Reshaping a nanobody against a Niabella glycoside hydrolase

The target is a glycoside hydrolase from Niabella, or possibly one domain of it: MTGANGIATQGKIFLVASGNYNDRSSSDSAFVYSHDQGKTWRLPVTMPAGYRSAVCFTGKNKAVTCGIAGIDISKDGGVNWKKISEEGFNTCAYNKADNSVYFVGNNGRVGKLLLR

The starting nanobody, numbered sequentially along its chain, is: QVQLVESGGGSVQAGGSLRLSCVASGDIDIIYAIGWFRQAPGKEREGVAALAYDGLRTYYADSVKGRFTVSLDNAKNTVYLQMNSLKPEDTALYYCAAPVILLGSLLNPKYYDYWGQGTQVTVSA

Predicted starting complex, target first:
Amino acid sequence: MTGANGIATQGKIFLVASGNYNDRSSSDSAFVYSHDQGKTWRLPVTMPAGYRSAVCFTGKNKAVTCGIAGIDISKDGGVNWKKISEEGFNTCAYNKADNSVYFVGNNGRVGKLLLR
Amino acid sequence: QVQLVESGGGSVQAGGSLRLSCVASGDIDIIYAIGWFRQAPGKEREGVAALAYDGLRTYYADSVKGRFTVSLDNAKNTVYLQMNSLKPEDTALYYCAAPVILLGSLLNPKYYDYWGQGTQVTVSA
């Protein structure tokens, strides 16, 4: 693991975005998860598609991860990720009030994912 | 992946009406809107109308306000564009599209990620 970039927790599920900032398109070290409160860690079966710098939960077992190389979602507690956008951001946060994920990137760029 | 399929295009005389349909399928939970765009030969693609699912808010280009109406049939995952009082200048290939990340105006095509193949509308003088 080249370095931890962001962490999120939901009960026993821990998600850690990690990766090499200098190799942003590589998915070979992008992410790890734990389902036992950090006692053991595993690589996702389907990795996020490139460098990711932040992760947040959006519901039970559901999470979003973002980075300068794109955005992925998981519906199974970080075991499998699916890329949903090429848009690059540095960090993200979930807002329960409007059921959305907000992203902030370079030059104050702001994006929003509305969850249905 | 989201798939969008347009239908309902055709030829009409000026003053006529057409209704276009945009059926969405696949990972549709991640989209929050459907936009309608058009491109005439030799021109840039332009926004026509859009519907945001939050509050069913609608947006229209000035050139179509009062003539076109966008609506949603949520049970069929279908967005309609009702085009009334059609003019020859409405002749174009019409596309529906869906954005994922909200970045700006819903009438700006650069903010849209998924696109249909288009349906032709031809309005005779």

All structures and outcomes here are computed predictions, unverified by measurement.

The first round changes binder Asp29, a CDR1 residue that grazes target Lys75 and Arg116, to Phe. The predicted result is a loss of binding relative to the starting design, which remains the template, the best design so far. The variant has no reliable pose; a neutral ring probably suits these basic neighbours less than a carboxylate does.

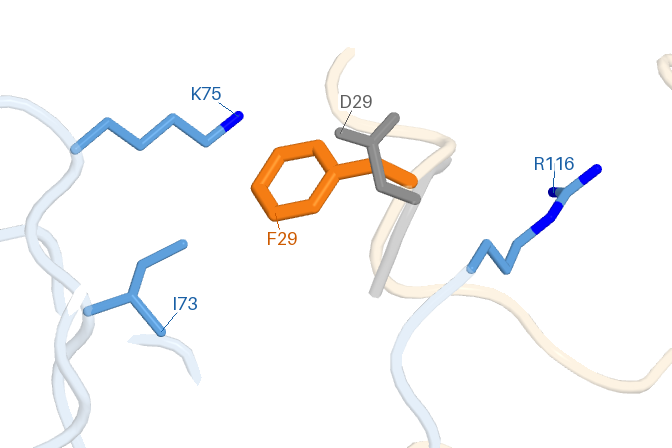
Asp29 to Phe is laid onto the earlier pose near target Ile73, Lys75 and Arg116, with the old side chain gray, the new orange and target residues blue. Only one of the repeated predictions is pictured each time, with dashes for its possible hydrogen bonds; the text goes by what most predictions agree on, which may be fewer bonds.

Next, in CDR3, comes Ile101 to Val. The isoleucine rests against target Ile71, Phe89, Phe103, Gly111 and Leu113. The variant is predicted to bind less strongly than the template and is dropped. Its placement is uncertain, but valine, one carbon smaller, may underfill this hydrophobic patch.

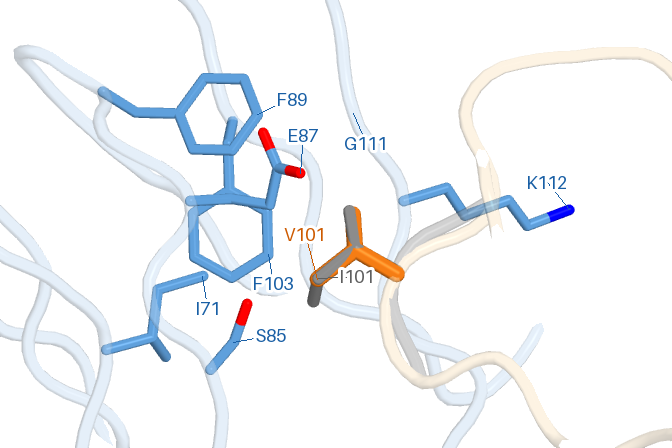
Ile101 to Val is shown with target Ile71, Phe89 and Phe103.

Ile31 to Glu is paired with Tyr53 to Ser in CDR2. Ile31 only brushes target Arg116, while Tyr53 lies against it. Following these replacements, the complex shows improved predicted binding, and both enter the template. Glu31 forms a salt bridge with target Arg116 and a backbone hydrogen bond with Leu114, nestling against both; Ser53 hardly reaches Leu114. Nearby, binder Asp29 gains contact with target Lys75 and a backbone hydrogen bond to Arg116, and binder Ile30 meets target Leu113. CDR1 seems better seated, though this round cannot separate the two replacements.

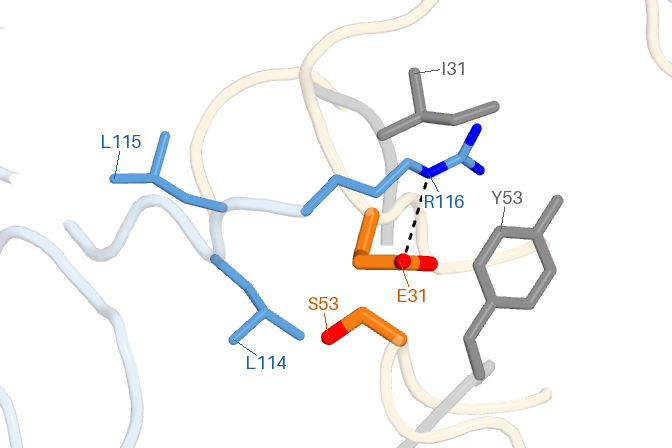
Ile31 to Glu and Tyr53 to Ser are shown with target Leu114, Leu115 and Arg116.

Asp29 to Leu alters a residue that now touches target Ile73, forms salt bridges with Lys75 and Lys82, and bonds to the Arg116 backbone. The result is a large predicted loss of binding, so Asp29 stays. No dependable pose emerges, but leucine, though similar in size, lacks the charge that presumably holds the lysines.

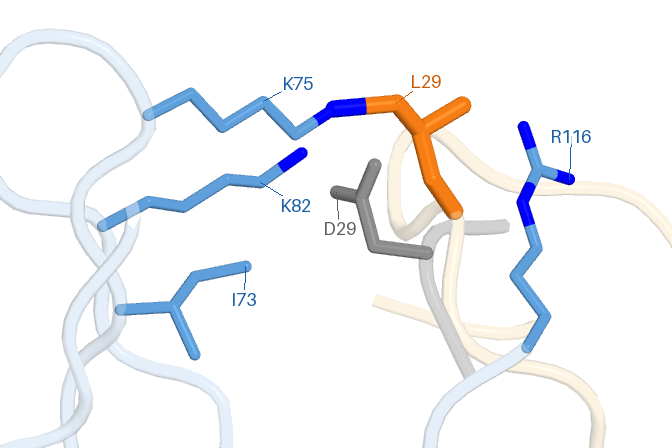
Asp29 to Leu is shown with target Ile73, Lys75, Lys82 and Arg116.

Ile101 to Phe replaces the side chain covering the hydrophobic patch and, in this template, target Ser85 and Glu87. The variant is expected to bind far less strongly and is discarded. It cannot be placed with confidence; the rigid ring may be too bulky here.

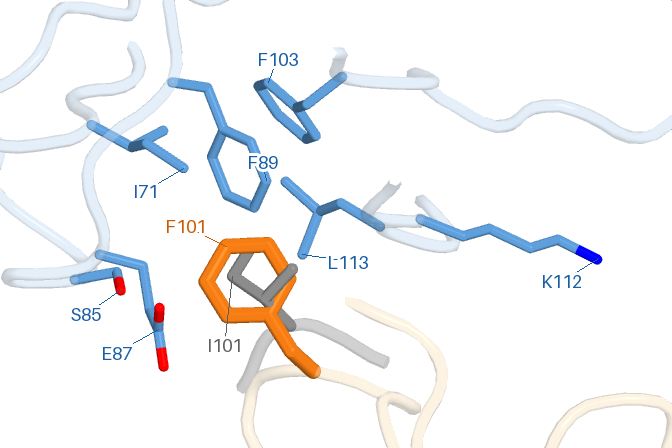
Ile101 to Phe is shown with target Ile71, Phe89, Phe103 and Leu113.

Asp29 to Ser and Ile101 to Leu together alter the partners of the target's lysines and hydrophobic patch. The complex shows severely impaired predicted binding, and the template stands. With no trustworthy pose, the lost charge, leucine's different branching or both could be responsible.

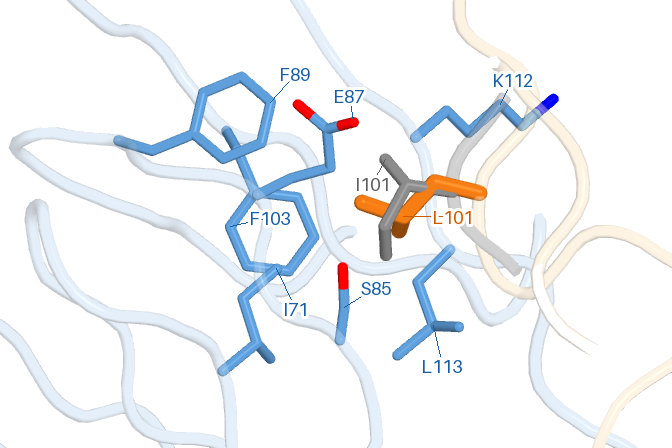
Ile101 to Leu is shown with target Ile71, Phe89, Phe103 and Leu113.

Binder Ile30, lying against target Ile84 and Leu113, changes to Phe. The computed result is a large loss relative to the template, which keeps Ile30. The new geometry is unresolved, but a ring might crowd the site and push CDR1 away from its backbone partners.

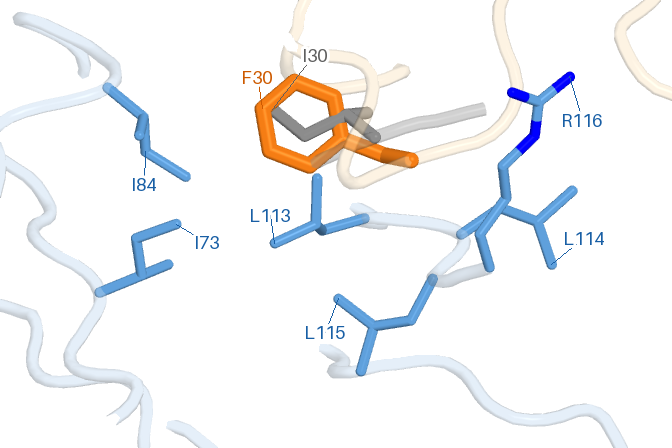
Ile30 to Phe is shown with target Ile73, Ile84 and Leu113.

Asp54 to Glu lengthens a CDR2 residue that has no lasting contact with the target. The variant is predicted to bind more strongly and becomes the template. Glu54 makes no lasting contact either. Binder Leu102 gains contact with target Leu114, while binder Glu31 loses its packing and salt bridge with target Arg116. These shifts do not explain the gain.

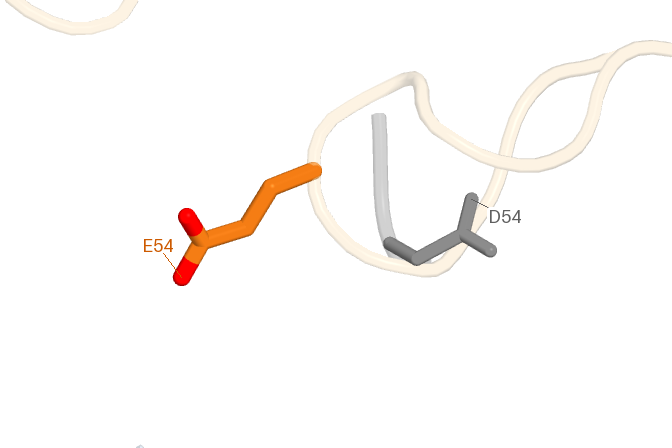
Asp54 to Glu is shown, with no target residue close enough to draw.

The next round combines Ser53 to Tyr, Leu102 to Ile and Asp113 to Asn. Ser53 skims target Leu114; Leu102 touches target Lys112 and Leu114 and shares a backbone hydrogen bond with Lys112; binder Asp113 has no stable partner on the target. Following the replacements, modelled binding improves, and all three are kept. Tyr53 hydrogen-bonds to Lys112 and leans on Leu114. Ile102 retains the backbone bond and Leu114 contact but stops packing against Lys112, and Asn113 remains unengaged. Tyrosine's longer reach plausibly helps, although its share is not isolated.

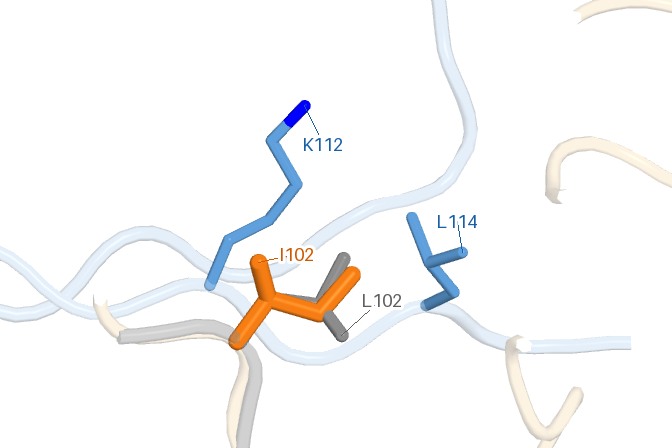
Leu102 to Ile is shown with target Lys112 and Leu114.

Asp29 to Gln, Ile30 to Glu and Ile102 to Leu come together. Asp29 now pairs with target Lys62 and Lys75, Ile30 contacts target Ile84 and Leu113, and both hydrogen-bond to Arg116. Ile102 engages target Lys112 and Leu114. The result is a large predicted loss, and none is kept. No reliable pose is found. Since earlier templates accommodate Leu102, the likelier causes are the charge removed at 29 and the charge placed among hydrophobic neighbours at 30.

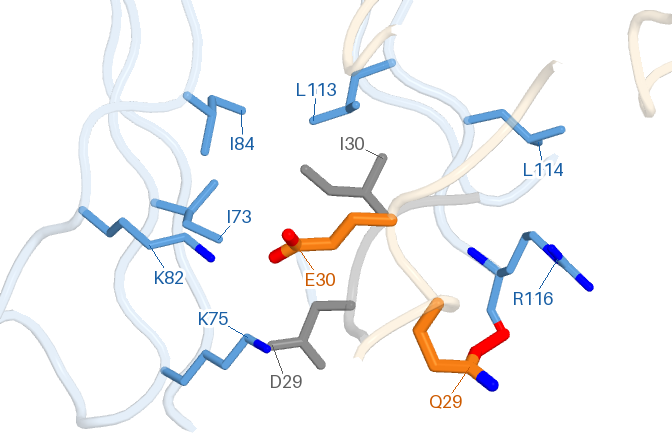
Ile30 to Glu and Asp29 to Gln are shown with target Lys75, Ile84, Leu113 and Arg116.

Glu31 to Ile restores the starting residue where glutamate rests on target Leu114 and bonds to its backbone. The variant is predicted to bind far less strongly, so Glu31 stays. Ile31 loses both interactions and merely grazes target Arg116. Binder Asp29 loses its Lys62 salt bridge and Lys75 packing, and Ile30 leaves target Leu113, although Ile102 gains packing against target Lys112. Glutamate apparently helps seat the whole loop, even without a salt bridge of its own.

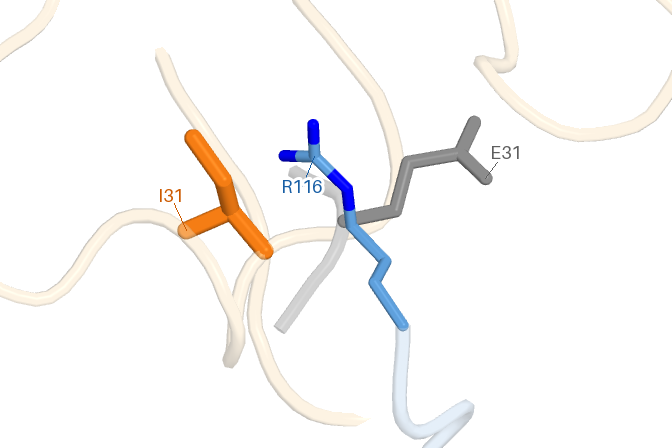
Glu31 to Ile is shown near target Arg116, with the old binder laid onto the new pose.

Ile101 to Lys changes the residue set against target Ile71, Phe89, Phe103 and Leu113. Following this replacement, predicted binding is severely impaired, and Ile101 is retained. The pose is uncertain, but burying a charge among these nonpolar side chains is probably costly.

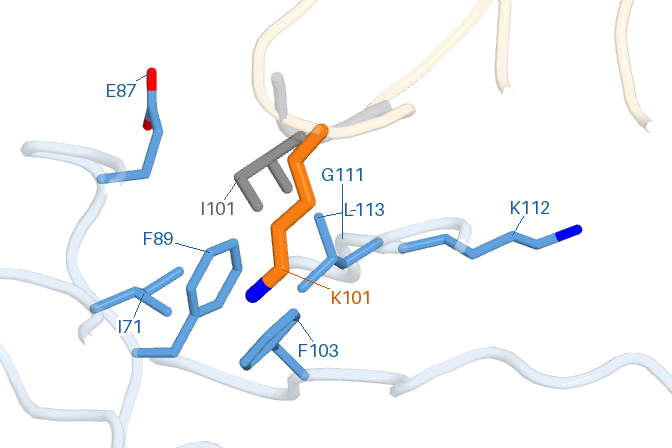
Ile101 to Lys is laid onto the earlier pose near target Ile71, Phe89, Phe103 and Leu113.

Val100 to Ile accompanies Ile102 to Tyr. Val100 touches target Ile84, while Ile102 lies on target Leu114 and bonds to the Lys112 backbone. The computed result is a large loss, leaving the template unchanged. The variant has no convincing placement; extra bulk on either side of binder Ile101 could disturb its fit.

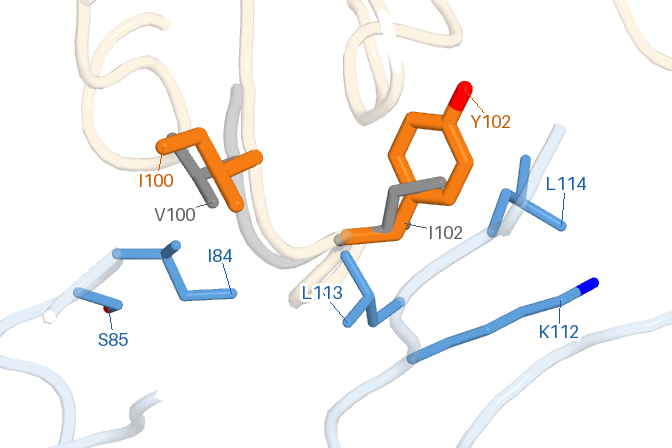
Ile102 to Tyr and Val100 to Ile are shown with target Ile84, Lys112 and Leu114.

Another round joins Asp27 to Phe, Ile30 to Asn and Ile102 to Pro. Asp27 forms a salt bridge with target Lys82, Ile30 contacts target Ile84, Leu113 and Arg116, and Ile102 holds target Lys112 and Leu114. The variant is expected to bind far less strongly and is set aside. Without a reliable pose, each replacement is suspect: phenylalanine removes a charge, asparagine sacrifices hydrophobic surface, and proline lacks the amide hydrogen that backbone pairing may need.

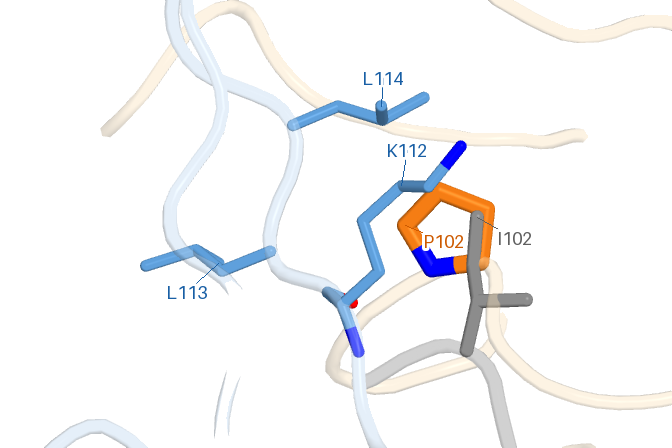
Ile102 to Pro is laid onto the earlier pose near target Lys112, Leu113 and Leu114.

Pro99 to Met changes a CDR3 residue with no persistent target contact. The complex shows improved predicted binding, and Met99 joins the template. It too has no persistent contact, while binder Tyr53 gains packing against target Lys112 and binder Ile101 loses target Phe103. Releasing proline's backbone constraint may let the loop settle, but the contacts give no clear explanation.

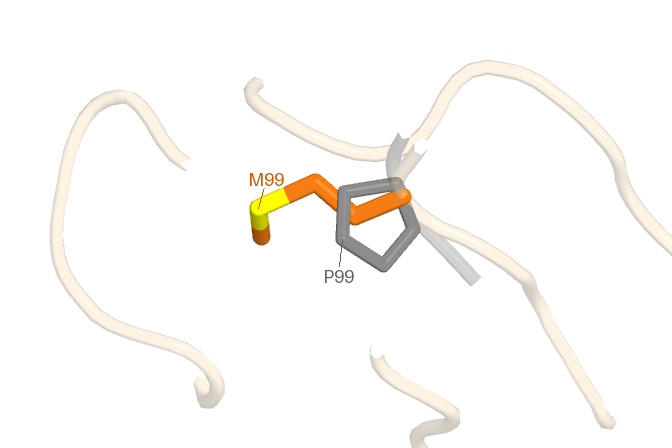
Pro99 to Met is shown, with no target residue close enough to draw.

This template is the best design overall, predicted to bind far better than the start and with a confidently modelled interface. It carries Ile31 to Glu, Asp54 to Glu, Pro99 to Met, Leu102 to Ile and Asp113 to Asn, with Tyr53 restored: QVQLVESGGGSVQAGGSLRLSCVASGDIDIEYAIGWFRQAPGKEREGVAALAYEGLRTYYADSVKGRFTVSLDNAKNTVYLQMNSLKPEDTALYYCAAMVIILGSLLNPKYYNYWGQGTQVTVSA

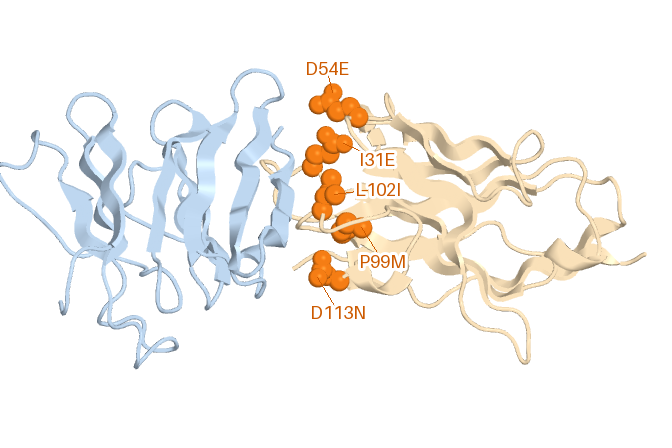
The whole final complex shows the target in pale blue and the binder in pale orange, with side chains that differ from the start as orange spheres.

Against this target, the predictions favor an acidic CDR1 around one aliphatic residue. Binder Asp27 and Asp29 face target Lys62, Lys75 and Lys82, while binder Ile30 fits against target Ile73, Ile84 and Leu113. Binder Asp29, Glu31 and Ile102 make backbone hydrogen bonds to target Arg116, Leu114 and Lys112 respectively, and binder Tyr53 covers the latter two. At binder position 101, the hydrophobic patch favors isoleucine over the smaller, aromatic and charged alternatives tried.

The predictions disfavor neutral replacements for Asp29, a ring at 30 and isoleucine at 31. Polar residues at 30, added bulk at 100 and 102, proline at 102 and phenylalanine at 27 are doubtful, though tested only in combinations. Glu54 and Met99 are favored without steadily touching the target, so positions outside the contact surface also deserve attention.